A nanobody against bacterial E2/UBC family protein E

The surface this nanobody covers on its target, bacterial E2/UBC family protein E, is made of helical stretches from near both ends of the chain and the loops beside them. It mixes hydrophobic side chains with polar and acidic ones. Nothing here is measured: every structure and every effect on binding is a computed prediction.

Target sequence: MEIIDKQFAALQQHFPLARRTPMSNGAVLVEIPEFDLPEGWSIAKGTVIFLLPPGYPSAQPDCFWLEPGPVRLVDGGAPTASNDANPVPGGEPRGTWFSWHLQSWNPNRDNMLTYVNVIAQRLNPAR

Starting binder sequence: QVQLQESGGGLVQPGGSLRLSCAASGRSFSNQAVGWFRQAPGKGREFVASISASGGSTDYTDSVKGRFTISRDNAKNTMYLQMNNLKPEDTATYYCARSYFRLPITDITFYYHWGQGTQVTVSS

Folding the sequences together gives this model.
């Protein structure tokens, strides 16, 4: 928990509205409201949502949600590798879910900021 | 589409000064850190300076500290790089870029939109 506290404090320096919610299974839900999206998306801003799995940072984060859903491309098409029905574990769907997977994760170097940058790289370009 | 346009480059003698500008059209970058990078001939693009969304925090590569000053005017959606005491090794194409993050970051992979670049040449 101490490392999560430190990393979340660093995240909040960049995203002051970020919040976290501990879950009963030991995961931590992280939400970043007012995240600016690049051009090509159906919304200009959204809430980015991801999970820190039990055992974070040794266990790596995976996938993310974006609210408000349904998130679409500006032409109305559905984004690649997404759906609107995947719930947060133990909860309700939180907008549009994106299947996005890390190629590498080093728990001694990578942190919440690096993972948010991975999300940002998925979102640009819109697809 | 968001566009970034650099201006203010040119040819200057060693010891001279230039002021670069980077104007964003379309979406404002007032909630984002912005930065300057440069690319000398035959080299990769390298970090020069970055400024926080509020303008309250800055970071500089060591070789420009004390000579370059980054600033921004959020009302004009513009950022600036004042370059003083220019040296031949400052010769490069200078690029502005914007980040999703609000505090300065030196890692180029954290910047997602880039300008076209403006040439700075320091030569006698």
């Amino acid at each position: 928990m101490e490392i999560i506290d430190k990393q979340f404090a660093a995240l909040q320096q960049h995203f002051p509205l970020a919040r976290r919610t501990p879950m009963s299974n030991g995961a931590v839900l992280v939400e970043i409201p007012e995240f600016d999206l690049p051009e090509g998306w159906s919304i200009a801003k959204g809430t980015v949502i991801f999970l820190l799995p039990p055992g974070y940072p040794s266990a790596q984060p995976d996938c993310f949600w974006l609210e408000p859903g349904p998130v679409r491309l500006v032409d109305g098409g559905a984004p690649t590798a997404s759906n609107d029905a995947n719930p947060v574990p133990g909860g309700e769907p939180r907008g549009t879910w994106f299947s996005w997977h890390l190629q590498s994760w080093n728990p001694n170097r990578d942190n919440m900021l690096t993972y948010v940058n991975v999300i940002a790289q998925r979102l640009n370009p819109a697809r | 589409q968001v566009q970034l346009q650099e201006s203010g480059g040119g040819l200057v003698q060693p010891g001279g000064s230039l002021r670069l500008s980077c104007a964003a059209s379309g979406r404002s970058f007032s909630n984002q850190a912005v930065g300057w990078f440069r690319q000398a001939p035959g080299k990769g693009r390298e970090f020069v300076a970055s400024i926080s969304a509020s303008g309250g925090s800055t970071d500089y590569t060591d070789s420009v500290k004390g000579r370059f000053t980054i600033s921004r005017d959020n009302a004009k959606n513009t950022m600036y790089l004042q370059m003083n005491n220019l040296k031949p090794e400052d010769t490069a194409t200078y690029y502005c870029a914007r980040s999703y993050f609000r505090l300065p970051i030196t890692d180029i992979t954290f910047y997602y939109h880039w300008g076209q670049g403006t040439q700075v040449t320091v030569s006698s």

Residues are numbered sequentially along each chain, not by an antibody scheme. Each candidate is made from the parent, the best design so far, and its mutations are carried forward only if it is predicted to bind better.

1. Does Tyr112Arg, in the binder's CDR3 loop, weaken or strengthen the predicted association with the target? Result: It weakens it. Tyr112 only grazes target Asn124, whereas arginine settles against it. The contacts do not explain the loss, but they show that closer contact need not mean a better design.

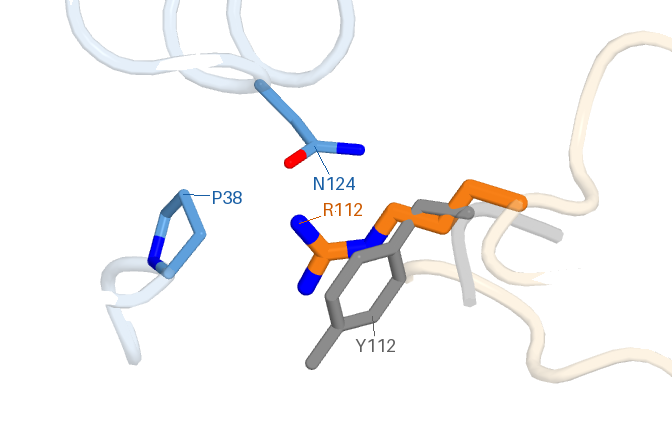
Tyr112Arg near target Pro38 and Asn124, with the old side chain gray, the new one orange and target residues blue. Only one of the repeated predictions is pictured each time, with dashes for its possible hydrogen bonds; the discussion ignores those that don't recur across predictions.

2. Do Tyr100Lys and Phe110Leu together strengthen or weaken the modelled complex? Result: They weaken it greatly. In the parent's CDR3, Tyr100 rests against target Phe35, Pro38 and Ala120, and Phe110 against target Asn117. The candidate cannot be placed reliably. Burying lysine's charge in a hydrophobic patch is plausibly costly, though either mutation could be responsible.

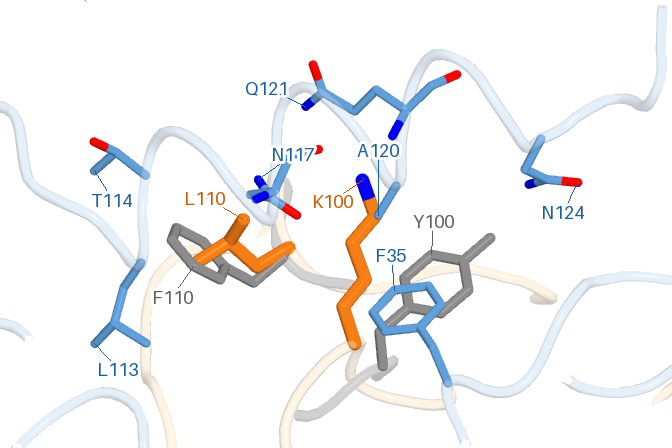
Tyr100Lys and Phe110Leu laid onto the parent's pose, near target Phe35, Asn117 and Ala120.

3. Is the CDR3 pair Phe101Leu and Phe110Tyr predicted to be affinity-enhancing, affinity-reducing or affinity-neutral? Result: Affinity-reducing. Phe101 nestles among target His14, Phe15, Leu113, Val116 and Asn117; leucine no longer reaches Val116 or Asn117. Binder position 110 meets target Asn117 with either ring. Elsewhere, binder Tyr100 leaves target Pro38, binder Ile105 leaves target His14, and binder Thr109 loses its backbone hydrogen bond to target Asn117. This candidate alone cannot apportion the loss.

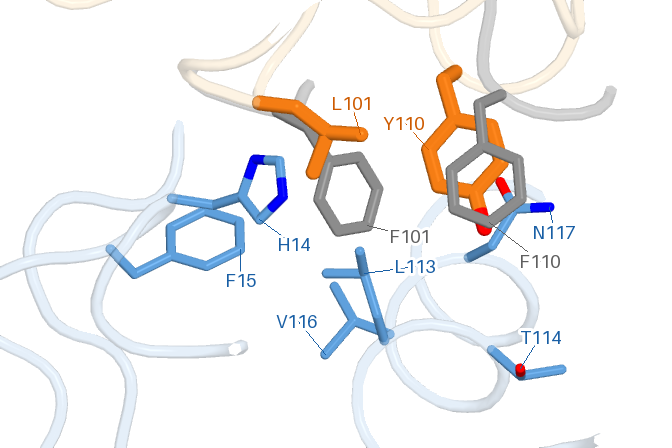
Phe101Leu and Phe110Tyr among target His14, Phe15, Leu113, Val116 and Asn117.

4. Would you expect Arg27Gly, in CDR1, to make a better or a worse binder? Result: A worse binder, by prediction. Arg27 hydrogen-bonds to the backbone of target Leu37 and lies against target Ala44, while glycine makes no lasting contact. Binder Val2 also loses its backbone hydrogen bond to target Glu39, and binder Tyr100 its contact with target Pro38, suggesting that arginine steadies this edge of the interface.

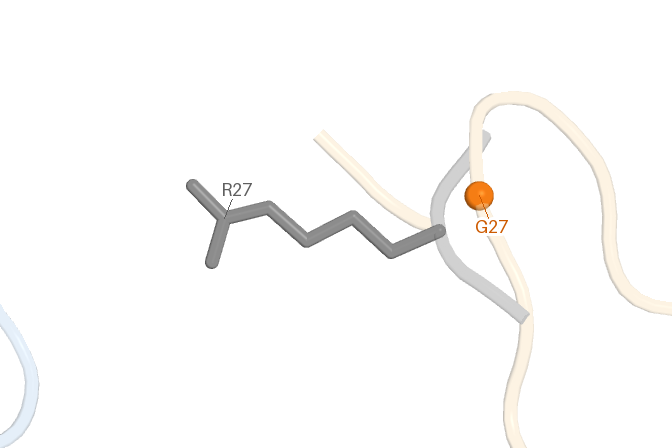
Arg27Gly, with the parent laid onto the candidate's pose and no target residue close enough to draw.

5. Does Gln32Glu, also in CDR1, strengthen binding? Result: No, predicted binding gets weaker. The neutral glutamine just brushes target Asp36, and glutamate puts a negative charge beside that acid. Repulsion is the likely cause, and may be why binder Arg27 lets go of target Leu37 and Ala44, and binder Tyr100 of target Pro38.

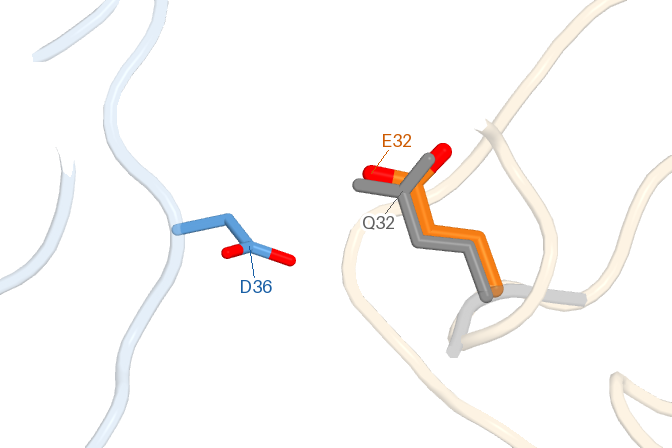
Gln32Glu beside target Asp36.

6. True or false: a candidate with Thr109Asp and His113Ser in CDR3 would outperform the parent? Result: False, it is predicted to underperform. Aspartate keeps the backbone hydrogen bond to target Asn117. Serine gives up binder His113's faint contact with target Pro38 and Asn124, and binder Val2 loses its backbone hydrogen bond to target Glu39. The effects of the two mutations cannot be separated.

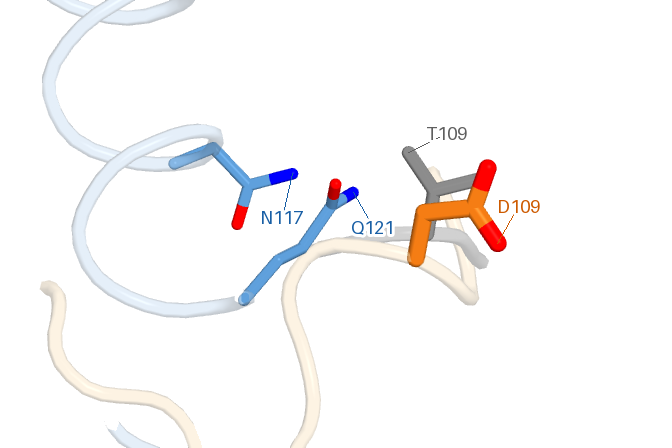
Thr109Asp beside target Asn117 and Gln121.

7. Does Arg27Leu weaken or strengthen the computed association? Result: It weakens it. Leucine's side chain cannot donate arginine's hydrogen bond to the backbone of target Leu37, and it does not hold on to target Ala44 either. Hydrophobic bulk seems no substitute for a long, polar reach.

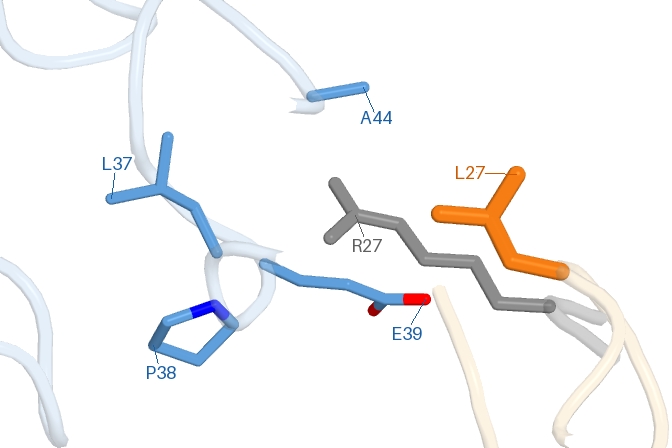
Arg27Leu near target Leu37, Pro38, Glu39 and Ala44.

8. Does Thr109Ile strengthen or weaken the predicted complex? Result: It weakens it sharply. Thr109 bonds to target Asn117 through its backbone, which isoleucine could do too, yet no dependable binding arrangement emerges. The lost hydroxyl or the added bulk may matter beside this polar residue, but the contacts do not settle it.

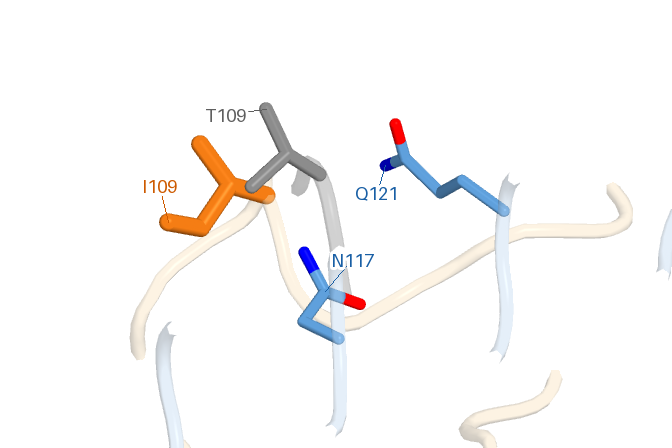
Thr109Ile beside target Asn117 and Gln121.

9. How would you categorise Arg27Lys with Leu103Ala: affinity-enhancing, affinity-reducing or affinity-neutral? Result: Affinity-reducing, as computed. Lysine preserves the hydrogen bond to the backbone of target Leu37 but loses target Ala44. In CDR3, alanine retains leucine's backbone hydrogen bond and contact with target His14 but no longer touches target Gln13. Both side chains offer less surface, so either may contribute.

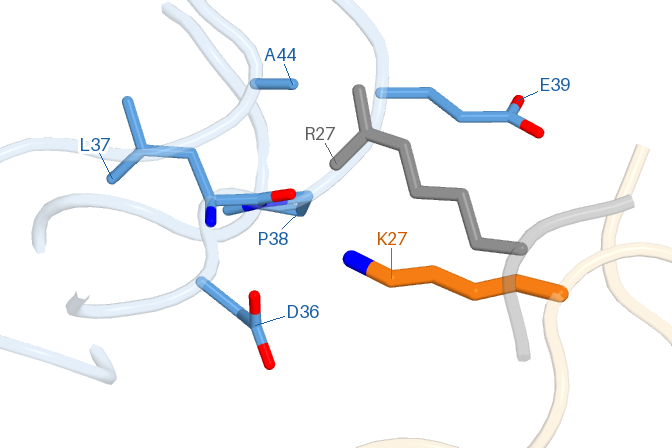
Arg27Lys near target Asp36, Leu37, Pro38, Glu39 and Ala44.

10. Do Tyr100Arg and Arg102Leu turn this into a better or a worse binder? Result: A far worse binder, in the model. The parent sets Tyr100 against target Phe35, Pro38 and Ala120, and Arg102, also in CDR3, against target His14 and Pro16. The candidate finds no convincing fit. As with Tyr100Lys, a charge may be unwelcome on the hydrophobic patch, but again a second mutation clouds the inference.

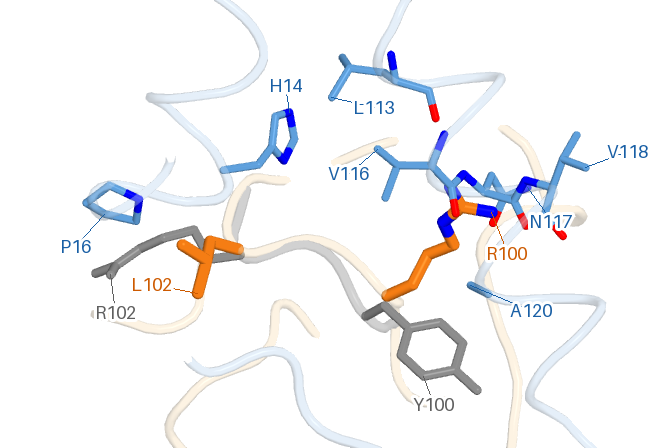
Tyr100Arg and Arg102Leu laid onto the parent's pose, near target His14, Pro16 and Ala120.

11. Do Phe101Arg and Arg102Lys strengthen binding? Result: No, predicted binding gets much weaker. The candidate's placement is too uncertain to assign contacts. Lysine keeps the charge of the arginine that lies along target His14 and Pro16, whereas Phe101Arg puts a charge where a ring meets target Phe15, Leu113 and Val116. That makes Phe101Arg the likelier cause on chemical grounds, though it is not tested alone.

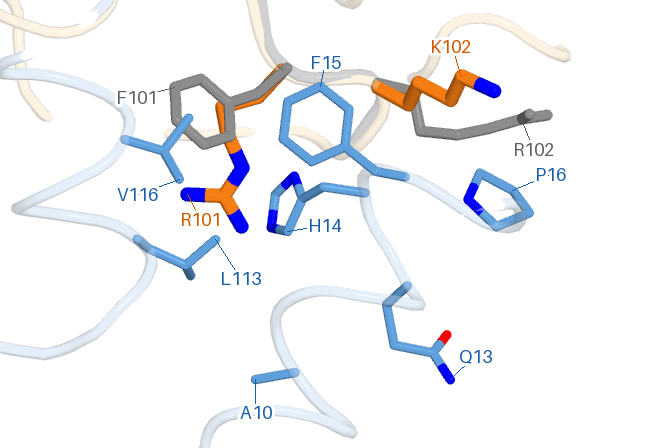
Phe101Arg and Arg102Lys laid onto the parent's pose, near target His14, Phe15, Pro16, Leu113 and Val116.

12. True or false: Phe101Leu by itself would outperform the parent? Result: False, it is expected to bind less well. Leucine stays against target His14 and Phe15 but loses target Leu113, Val116 and Asn117. Binder Tyr100 and Ile105 again part from target Pro38 and His14, respectively. The larger, flat ring apparently bridges the target's helical stretches better than leucine can.

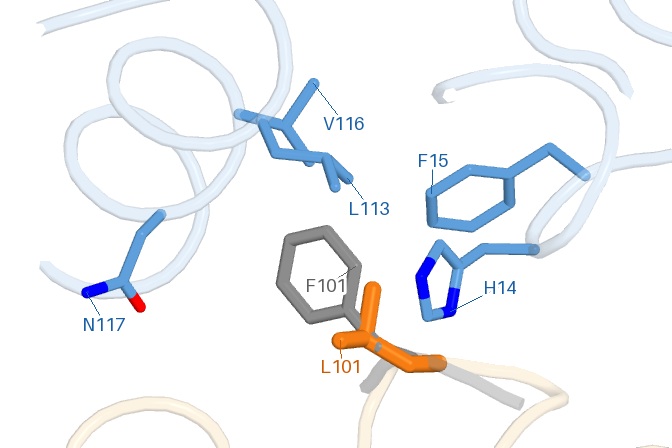
Phe101Leu among target His14, Phe15, Leu113, Val116 and Asn117.

13. Does Arg27His weaken or strengthen the modelled association? Result: It weakens it severely. Arginine reaches target Leu37 and Ala44, while with histidine the binder has no trustworthy placement. A shorter reach may contribute, but it cannot explain why histidine fares worse than glycine.

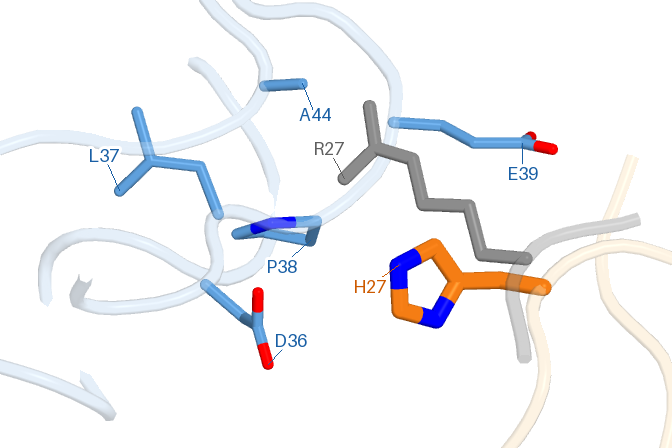
Arg27His near target Asp36, Leu37, Pro38, Glu39 and Ala44.

14. Does Phe110Tyr by itself strengthen or weaken the predicted complex? Result: It strengthens it, and this candidate becomes the parent. Both rings lie against target Asn117, so that contact alone does not explain the gain; the added hydroxyl may suit the polar surroundings. The single mutations now point to Phe101Leu as the liability in candidate 3, where it masks a useful partner.

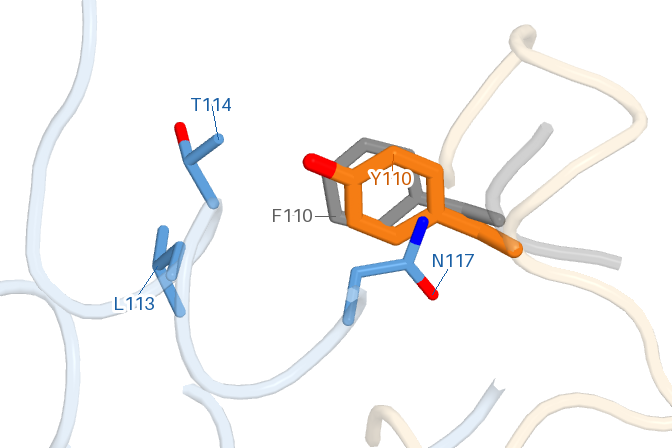
Phe110Tyr beside target Leu113, Thr114 and Asn117.

15. On this new parent, are Leu103Val and Thr109Gln affinity-enhancing, affinity-reducing or affinity-neutral? Result: Strongly affinity-reducing, by prediction. The parent's Leu103 touches target Gln13 and His14, bonding to the latter through its backbone, and its Thr109 hydrogen-bonds to target Asn117. The candidate has no reliable bound position. Earlier candidates altered at either site also lose ground, so neither mutation can be singled out.

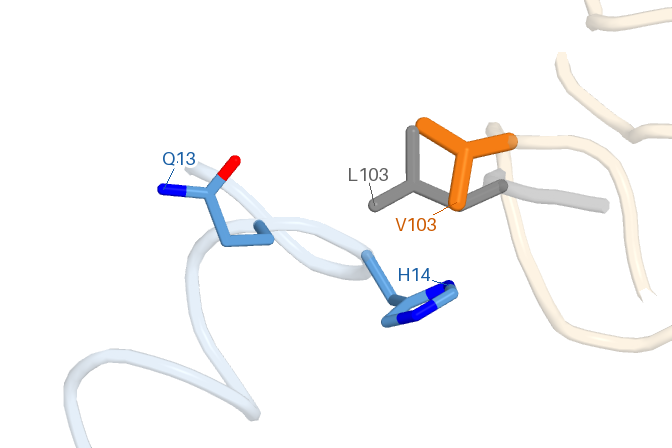
Leu103Val beside target Gln13 and His14.

16. Would you judge that Tyr100Val with Tyr112His makes a better or a worse binder? Result: A better predicted binder, and both mutations are kept. Valine holds on to target Phe35 and Ala120 while giving up Asp36 and Pro38. Histidine keeps Tyr112's backbone hydrogen bond to target Asn124, trades target Pro38 for Ala120, and adds a hydrogen bond to target Asn117. Binder Val2 loses its backbone hydrogen bond to target Glu39, and binder Thr109 its side-chain bond to target Asn117. Histidine's new contacts may outweigh these losses, but the credit belongs to the pair.

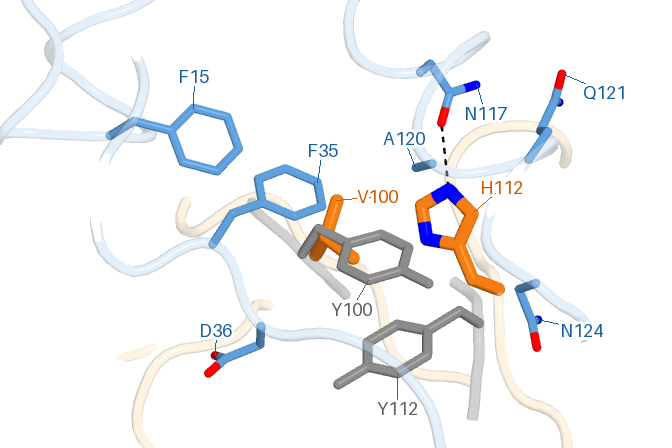
Tyr100Val and Tyr112His near target Phe35, Asn117, Ala120 and Asn124.

The best design overall carries Tyr100Val, Phe110Tyr and Tyr112His. It is predicted to bind better than the starting design, with moderate confidence in its modelled interface.

Final binder sequence: QVQLQESGGGLVQPGGSLRLSCAASGRSFSNQAVGWFRQAPGKGREFVASISASGGSTDYTDSVKGRFTISRDNAKNTMYLQMNNLKPEDTATYYCARSVFRLPITDITYYHHWGQGTQVTVSS

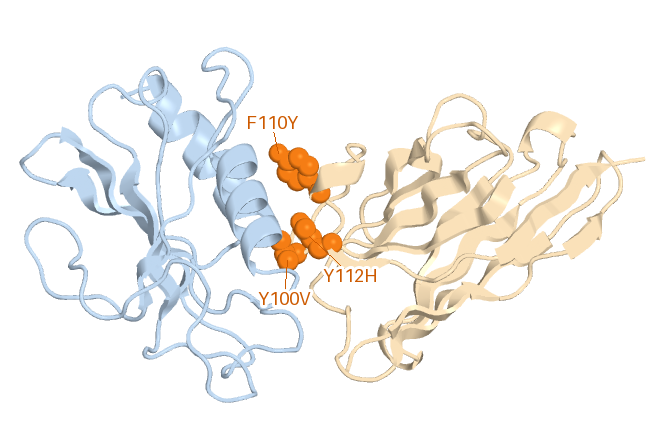
The whole final complex, with the target pale blue, the binder pale orange and the side chains that differ from the start as orange spheres.

So what does this target want from a binder? The predictions favor an interface carried mainly by CDR3, with an aromatic Phe101 spanning target His14, Phe15, Leu113, Val116 and Asn117. They favor keeping binder Arg102, Leu103 and Ile105 around target His14, although none of these is tested alone. Around target Asn117 they prefer side chains with a neutral polar group: the binder's small Thr109, aromatic Tyr110 and hydrogen-bonding His112, the last paired with a compact, hydrophobic Val100 against target Phe35 and Ala120. In CDR1 they favor the long Arg27, which reaches target Ala44.

The predictions argue against an acid at binder position 32 beside target Asp36, leucine at binder 101, isoleucine at 109, arginine at 112, and shorter side chains at 27. They also disfavor positive charge at binder 100 or 101, where the target is largely hydrophobic, though that lesson rests on paired mutations.